The target is the bacterial small ribosomal subunit protein bS20.

Target sequence (residues given without a prefix): MANHKSAEKRNRQSQDRRIRNRINRTRMRNAIKAVDAAIVEGSQETAQELLMKAVPVIAKTASKGTIHKKNASRKVSRLTKRVNKMQVVA

Starting antibody Fv (H: marks the heavy chain and L: the light, each numbered sequentially): VH: QVQLEQSGAEVKKPGSSVKVSCKASGPGSIFRSISWVRQAPGQGLEWMGRIFLIFSLTNYAQKFQGRVTFTADKSTATSYMELRSLKSEDTAVYYCARRHPRYGHSGLDVWGLGTTVTVSS VL: DIVMTQSPLSLPVIPGEPASISCRSSQSLLYSNGVNLLDWYLQKPGQSPQLLIYLASQRHSGVPDRFSGSGSGTDFTLTISRVEAEDVGVYYCLQRGRGSLYTFGGGTKLEIK

The two are predicted to dock like this:
Amino acid sequence: MANHKSAEKRNRQSQDRRIRNRINRTRMRNAIKAVDAAIVEGSQETAQELLMKAVPVIAKTASKGTIHKKNASRKVSRLTKRVNKMQVVA
Amino acid sequence: QVQLEQSGAEVKKPGSSVKVSCKASGPGSIFRSISWVRQAPGQGLEWMGRIFLIFSLTNYAQKFQGRVTFTADKSTATSYMELRSLKSEDTAVYYCARRHPRYGHSGLDVWGLGTTVTVSS
Amino acid sequence: DIVMTQSPLSLPVIPGEPASISCRSSQSLLYSNGVNLLDWYLQKPGQSPQLLIYLASQRHSGVPDRFSGSGSGTDFTLTISRVEAEDVGVYYCLQRGRGSLYTFGGGTKLEIK
Repeated sequence: MANHKSAEKRNRQSQDRRIRNRINRTRMRNAIKAVDAAIVEGSQETAQELLMKAVPVIAKTASKGTIHKKNASRKVSRLTKRVNKMQVVA
Repeated sequence: QVQLEQSGAEVKKPGSSVKVSCKASGPGSIFRSISWVRQAPGQGLEWMGRIFLIFSLTNYAQKFQGRVTFTADKSTATSYMELRSLKSEDTAVYYCARRHPRYGHSGLDVWGLGTTVTVSS
Repeated sequence: DIVMTQSPLSLPVIPGEPASISCRSSQSLLYSNGVNLLDWYLQKPGQSPQLLIYLASQRHSGVPDRFSGSGSGTDFTLTISRVEAEDVGVYYCLQRGRGSLYTFGGGTKLEIK
């Protein structure tokens, strides 16, 4: 009886973690899509504004355990490089 | 099909406010900005600003800074433009416009039909 | 901040003849990836504006090939190789790349003589 309840609790906690991770990963992906949209719209200033809003979301996704810290750092670095390449040439 | 549906015409008195809505349809609509553009009778197009729906991030043209507010409802992909302290020179057609969610570097290729706002005593 | 200057303000044309419309930006619109963030729009009488050309030279889907865009940096041109009666309206350029703000040019009214 006690072993059955312990197994059901572990199963419920595992399912709850999967749902939370899916929600957190979706929030992060949407934030990245917003930066991508700004890059496509062509203004570096706008892309930097959206990047500044997206970086905390990516970092928070890692702090919640949904992705590894190194994964979050790589995503921020790649996104930042894309935004920085949007320089106006005379 | 990608469409922008705007609210109906408004008649307003000087000093009041107006709130025009713009509902975007189609997948991916919340990941694009919505621009607001107005045109007074016999005049050219005037970009008022834009909003990115997903973060409610706004950029306003300096002329409208302090008088206009853009808001968004992400669940319905709807943007709202509120213009305060109306004057007769605010009489215009107000358009919303955006880029198609699937076309990368395209310009503003989706436009609403416009909302006529008339400011008169 | 960016001033967009169009010329001419009015352009009467005989059908079948070419037309050119100029747009000048107070600052360069050329980005390091090689694109110019300058678009062209037509507003026909009684209609919403419609996109003609994006990225200075790319025709939008459904736009006839008699419309072409050229230029780079600060100077841009819209060319109509053979004007038709349906081309009547006001043409606007739009910069969408500087300072998180878009700016329309003042417009050029194309009229049939």

All structures and effects described here come from a structural model; they are plausible predictions and have not been measured.

Round 1 makes the change H:H105N, which is predicted to leave binding about the same. H:His105, in CDR-H3, hydrogen-bonds to the backbone of Val40. Asparagine keeps that bond and also rests against the valine, so either polar side chain seems able to do the job. The starting design stays in place.

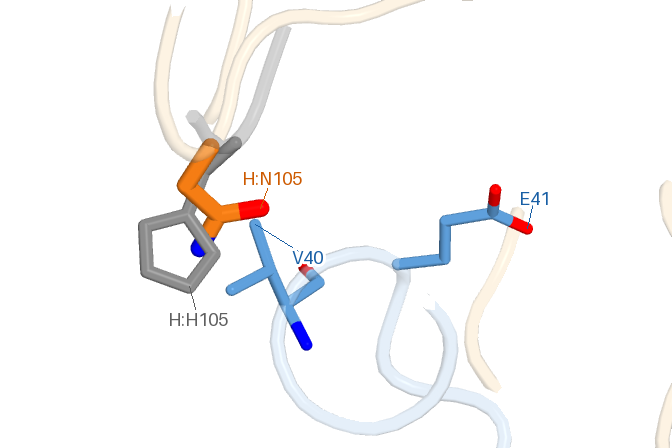
H:H105N beside Val40 and Glu41, with the old side chain gray, the new one orange and target residues blue. These views use one predicted model apiece and draw its polar contacts as dashes; some don't hold up in repeat predictions, and the text doesn't count them.

Round 2 pairs H:F52L with H:N59T, and the combination is computed to be highly unfavorable. In CDR-H2, H:Phe52 lies against Ala38, Glu41, Thr46 and Leu50, while H:Asn59 only grazes Thr46 and Glu49. The variant cannot be placed reliably on the target. Losing the well-embedded ring is the likelier cause, though the changes are not separated. Both are dropped.

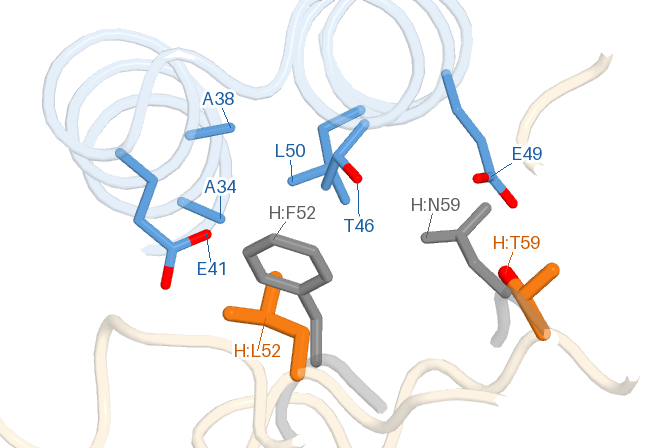
H:F52L and H:N59T with Ala34, Ala38, Glu41, Thr46, Glu49 and Leu50.

In round 3, H:R99L and L:R98Y together are predicted to diminish binding sharply. H:Arg99 in CDR-H3 rests on Val40 and the acidic Glu41, and L:Arg98 in CDR-L3 on Val88. With these long, positively charged side chains gone, the model finds no dependable binding arrangement. Either loss could be responsible, and both arginines stay.

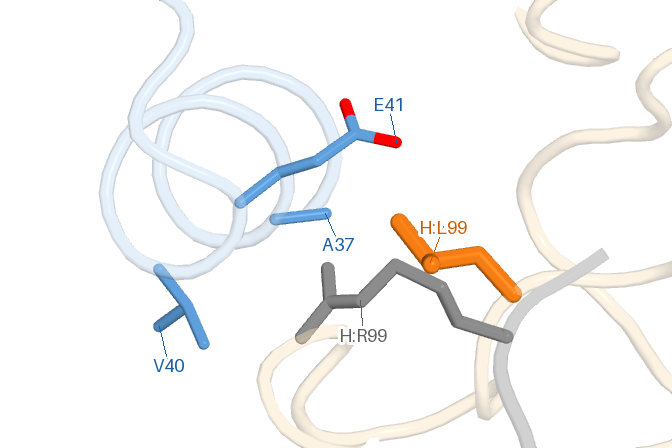
H:R99L with Ala37, Val40 and Glu41.

Round 4 tries H:G28D, which is predicted to boost binding. H:Gly28 in CDR-H1 has no lasting contact with the target, whereas aspartate forms a salt bridge with Lys33. This charge pairing probably accounts for the gain. Other contacts shift too: H:Arg32 meets Ala37 and L:Tyr31 meets Ser43, while H:Arg50 loses its salt bridge with Glu41. The variant becomes the best design so far.

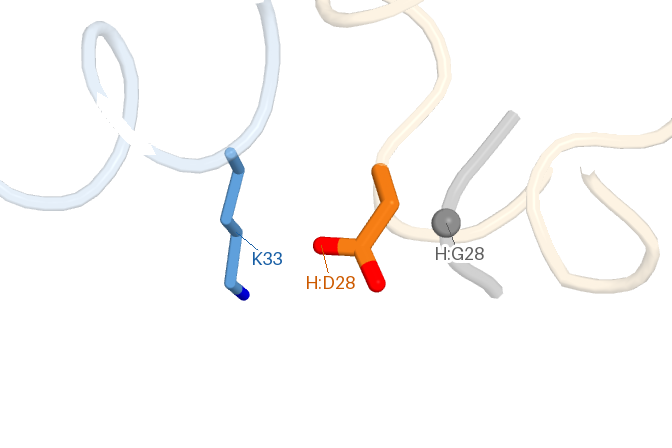
H:G28D with Lys33.

H:I54F, in round 5, is computed to be favorable. H:Ile54 in CDR-H2 touches Asn30 and Ala34, and phenylalanine extends the contact to Ala31. Small alanine side chains leave a shallow helix surface that a broad ring can plausibly cover better. Nearby, H:Phe52 regains contact with Glu41 and H:Phe55 with Ala34, although H:Asn59 loses a hydrogen bond to Glu49. The change joins H:G28D in the best design so far.

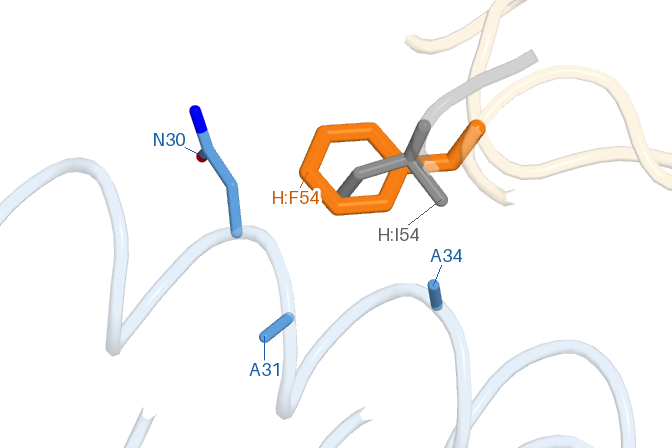
H:I54F with Asn30, Ala31 and Ala34.

Round 6 introduces H:F55E, and the change is predicted to diminish binding greatly. H:Phe55 in CDR-H2 spans Ala31, Ala34, Leu50, Lys53 and Ala54, a mostly nonpolar patch across two helices. Glutamate retains only the contact with Leu50 and makes no salt bridge with Lys53. A charged group appears to be a poor substitute for the ring here, and the change is discarded.

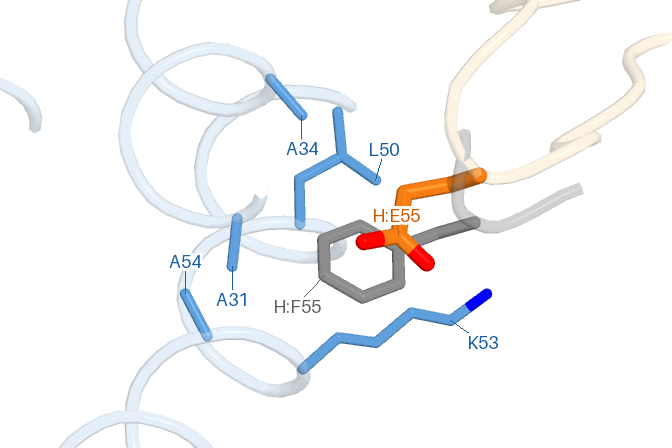
H:F55E with Ala31, Ala34, Leu50, Lys53 and Ala54.

For round 7 the change is L:L30T, computed to be roughly neutral. L:Leu30 in CDR-L1 forms a main-chain hydrogen bond with the main chain of Ala90, the target's last residue, and threonine does the same. The bond does not use the side chain, which likely explains the tolerance. Leucine is retained.

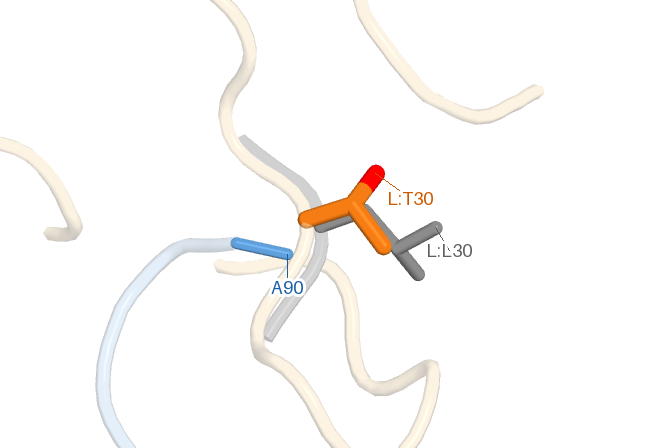
L:L30T with Ala90.

Round 8 tests H:F55V, which is computed to be very unfavorable. Valine is nonpolar but much shorter than the phenylalanine that reaches from Ala31 and Ala34 to Leu50, Lys53 and Ala54, and the model cannot settle on a placement for the variant. Together with round 6, this suggests that the patch needs size and perhaps a flat ring, as well as hydrophobicity. H:Phe55 stays.

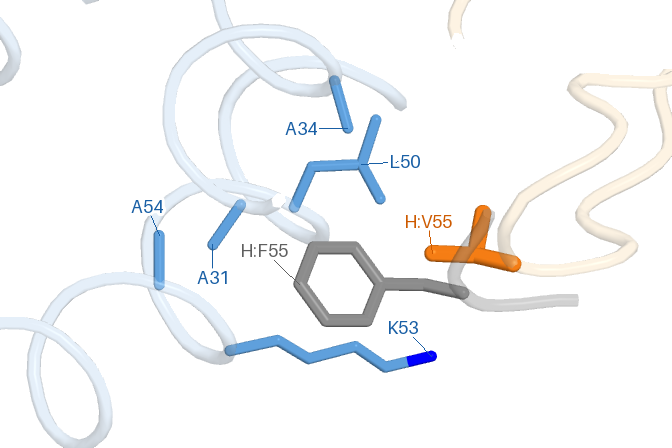
H:F55V with Ala31, Ala34, Leu50, Lys53 and Ala54.

Round 9 combines H:D28L and L:Y31W, which are predicted to diminish binding. Leucine cannot form the salt bridge that H:Asp28 makes with Lys33, and it finds no replacement contact. In CDR-L1, L:Tyr31 lies along Gln87, Val88 and Val89, but the bulkier tryptophan merely brushes Gln87 and Val89. Each change gives up an interaction, so both may contribute. Neither is kept.

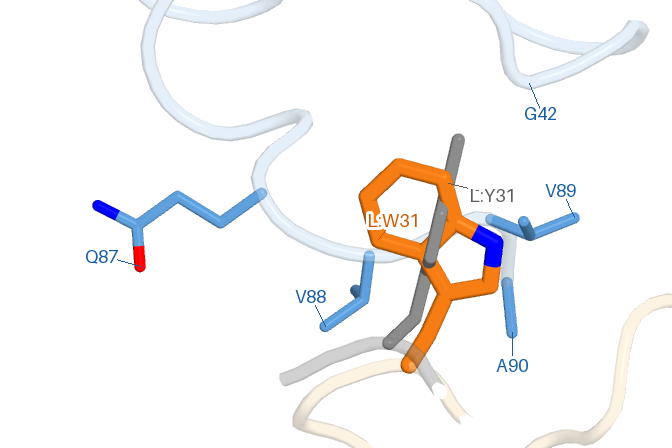
L:Y31W with Gly42, Gln87, Val88, Val89 and Ala90.

With H:L57V and H:H105N, round 10 is predicted to boost binding. H:Leu57 in CDR-H2 sits against Glu49 and Leu50; valine keeps these contacts and adds Lys53, perhaps because its compact shape lets the loop sit closer to the helix. At H:105, histidine and asparagine alike only skim Val40. The new contact and the neutral result of round 1 point toward valine, but it is not tested alone. Both changes enter the best design so far.

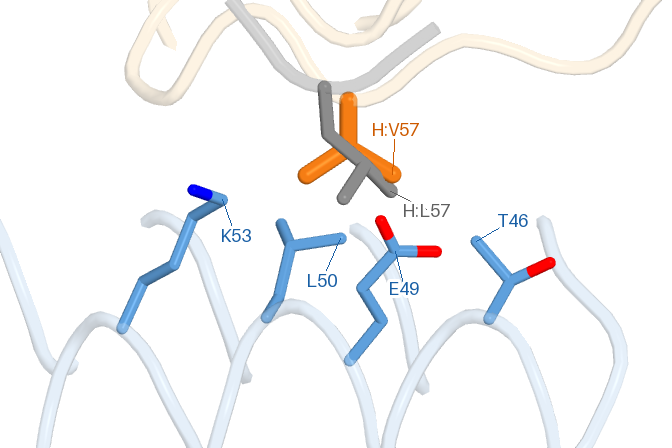
H:L57V with Thr46, Glu49, Leu50 and Lys53.

In round 11, H:R102K and L:S100P are computed to make little difference. Neither arginine nor lysine at H:102 in CDR-H3 engages the target consistently. L:Ser100 in CDR-L3 hydrogen-bonds to Ser43 and Thr46, while proline, lacking a hydroxyl, simply leans on Ser43. Those bonds may contribute little overall, or the new contact may offset their loss. The pair is not adopted.

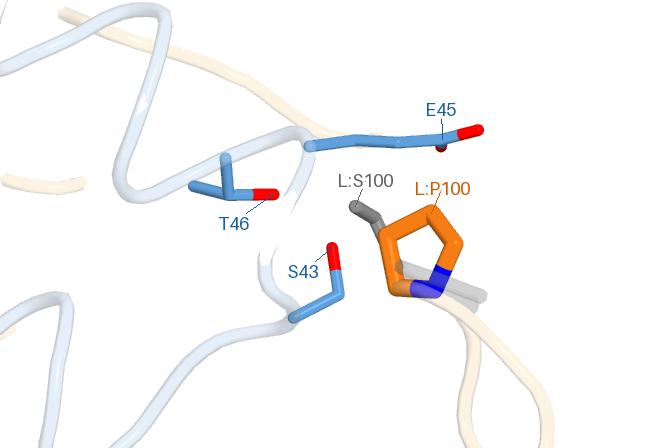
L:S100P with Ser43, Glu45 and Thr46.

Round 12 brings together H:D109S and L:G97F, a pair computed to be unfavorable. H:109 in CDR-H3 has no regular target contact as aspartate or serine. L:Gly97 in CDR-L3 lightly touches Val89, and phenylalanine loses even that. Although H:Arg50 gains a salt bridge with Glu41, CDR-L1 loses hydrogen bonds from L:Leu30 to Ala90 and from L:Ser32 to Gln87 and Val88. A loosened hold on the target's tail may be the cost, and the pair is set aside.

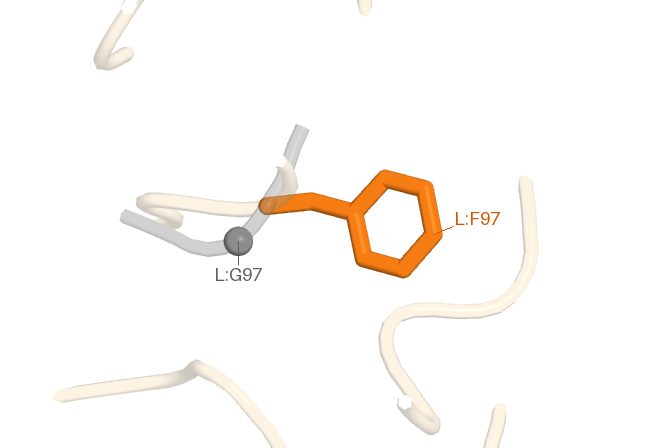
L:G97F, with no target residue near enough to be drawn.

Round 13 applies L:G97F alone, and it is predicted to diminish binding. This time the ring rests on Val88, yet the main-chain bonds from L:Leu30 to Ala90 and L:Ser32 to Val88 vanish again, along with the contact between L:Tyr31 and Val89. This change is thus enough to explain round 12. A bulky side chain probably disturbs how the tail lies against CDR-L1, so glycine stays.

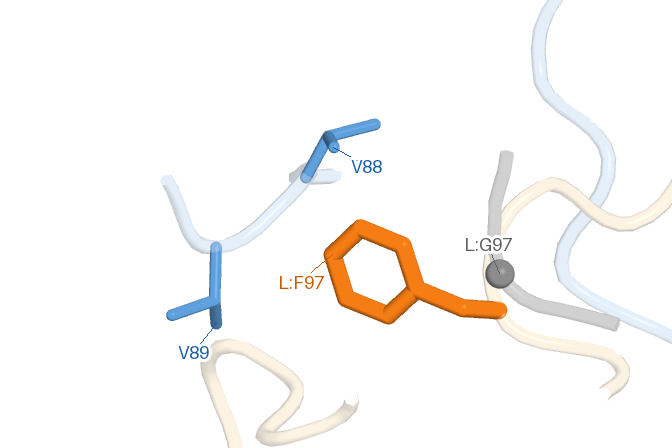
L:G97F with Val88 and Val89.

H:G104P, the change in round 14, is predicted to have no clear effect on binding. Glycine and proline at this CDR-H3 position both make only glancing contact with Val40. The loop seems to accept a stiffer residue without gaining from it, and the best design so far is unchanged.

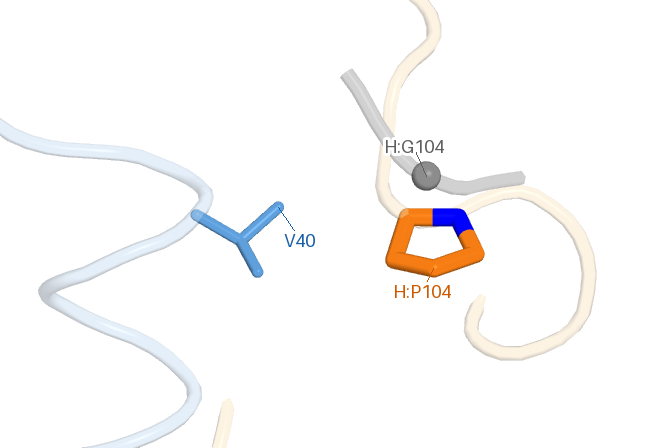
H:G104P with Val40.

In round 15, H:R50K plus H:F54L is computed to be unfavorable. H:Arg50 in CDR-H2 is now only loosely in touch with Glu41, Gly42, Ser43 and Thr46, and lysine forms a salt bridge with Glu41. Leucine at H:54 keeps Asn30 and Ala34 but misses Ala31, as isoleucine did. Reduced coverage of the helix may outweigh the new bridge, which would agree with round 5, though the pairing leaves this uncertain. Neither change is carried forward.

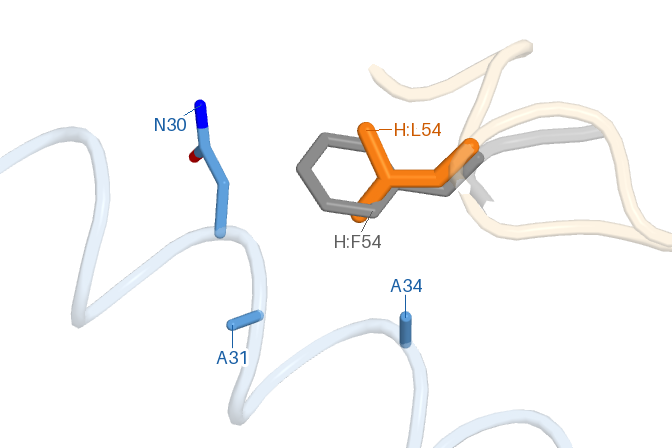
H:F54L with Asn30, Ala31 and Ala34.

Round 16 makes H:S33I and H:F52S, which are predicted to diminish binding severely. H:Ser33 in CDR-H1 hydrogen-bonds to Glu41 through both backbone and side chain, and isoleucine has no hydroxyl to offer. Serine at H:52 removes the ring that covers Ala38, Glu41, Thr46 and Leu50. As in round 2, where H:Phe52 is also replaced, no reliable complex emerges. Either change could be the cause, and both are rejected.

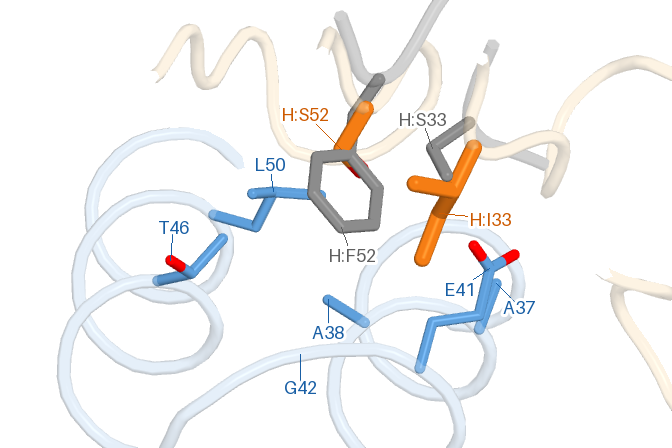
H:F52S and H:S33I, laid onto the earlier design's pose, with Ala37, Ala38, Glu41, Gly42, Thr46 and Leu50.

Round 17 couples H:D109S with L:L101V, and binding is predicted to hold about level. These positions, in CDR-H3 and CDR-L3, make no persistent contact with the target before or after. The result fits the view that L:G97F causes the loss in round 12. With nothing gained, the pair is left out.

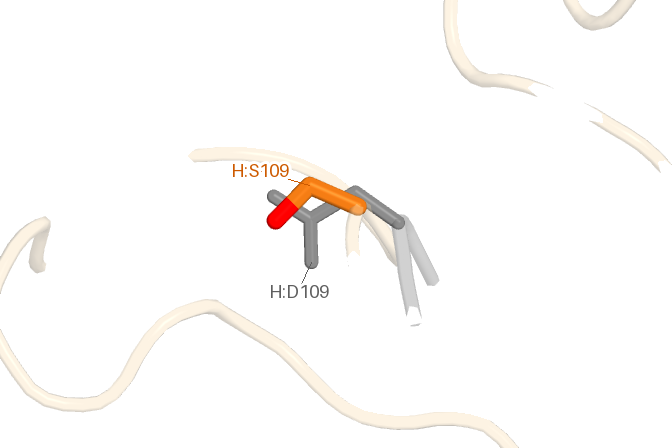
H:D109S, with no target residue within drawing range.

In round 18, H:R50Y and H:R99L are computed to be unfavorable. Tyrosine turns the loose contacts of H:Arg50 into hydrogen bonds with Ser43 and Thr46. H:Arg99, however, hydrogen-bonds to the Val40 backbone and lies against Val40 and Glu41, and leucine keeps only the Glu41 contact. Both variants containing H:R99L fare worse, which suggests that this arginine matters, although it is never changed alone. The pair is not kept.

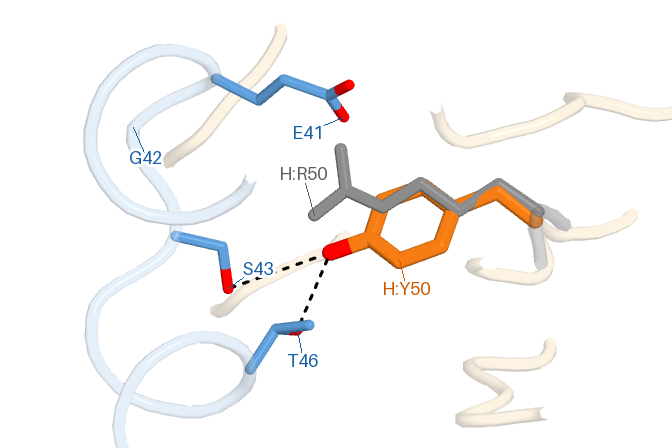
H:R50Y with Glu41, Gly42, Ser43 and Thr46.

The best design overall comes from round 10 and carries H:G28D, H:I54F, H:L57V and H:H105N. It is predicted to bind far better than the starting design, with moderate confidence in the modelled interface.

Final sequence: VH: QVQLEQSGAEVKKPGSSVKVSCKASGPDSIFRSISWVRQAPGQGLEWMGRIFLFFSVTNYAQKFQGRVTFTADKSTATSYMELRSLKSEDTAVYYCARRHPRYGNSGLDVWGLGTTVTVSS VL: DIVMTQSPLSLPVIPGEPASISCRSSQSLLYSNGVNLLDWYLQKPGQSPQLLIYLASQRHSGVPDRFSGSGSGTDFTLTISRVEAEDVGVYYCLQRGRGSLYTFGGGTKLEIK

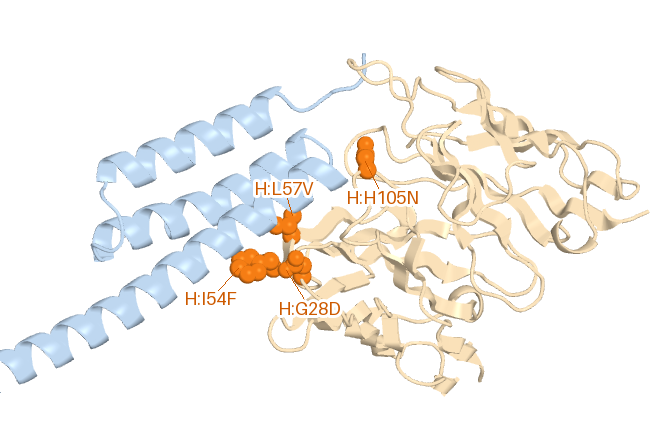
The whole final complex, with the target pale blue, the binder pale orange and side chains that differ from the start as orange spheres.

The predictions favor a binder that covers the target's helical face with aromatic rings. H:Phe55 spans the patch around Ala31, Ala34 and Leu50, H:Phe54 covers Asn30, Ala31 and Ala34, and H:Phe52 sits between Ala38 and Leu50. H:Phe31 adds contact with Asn30, Lys33 and Ala34, and a compact valine appears to suit H:57. Around these rings, the model favors an acidic H:Asp28 opposite Lys33, a small hydrogen-bonding H:Ser33 at Glu41, and a long, basic H:Arg99 along Val40 and Glu41. The evidence for H:33, H:52, H:57 and H:99 comes only from paired changes.

The target's tail, Gln87 to Ala90, is held by CDR-L1, largely through main-chain hydrogen bonds and L:Tyr31, and the predictions favor leaving it room with glycine at L:97. They argue against a small or charged residue at H:55, bulk at L:97, and trading an aromatic ring or the Lys33 salt bridge for something else, even when a new polar contact appears elsewhere. The substitutions tried at L:30, L:100, L:101, H:102, H:104 and H:109 are computed to be tolerated but bring no clear gain.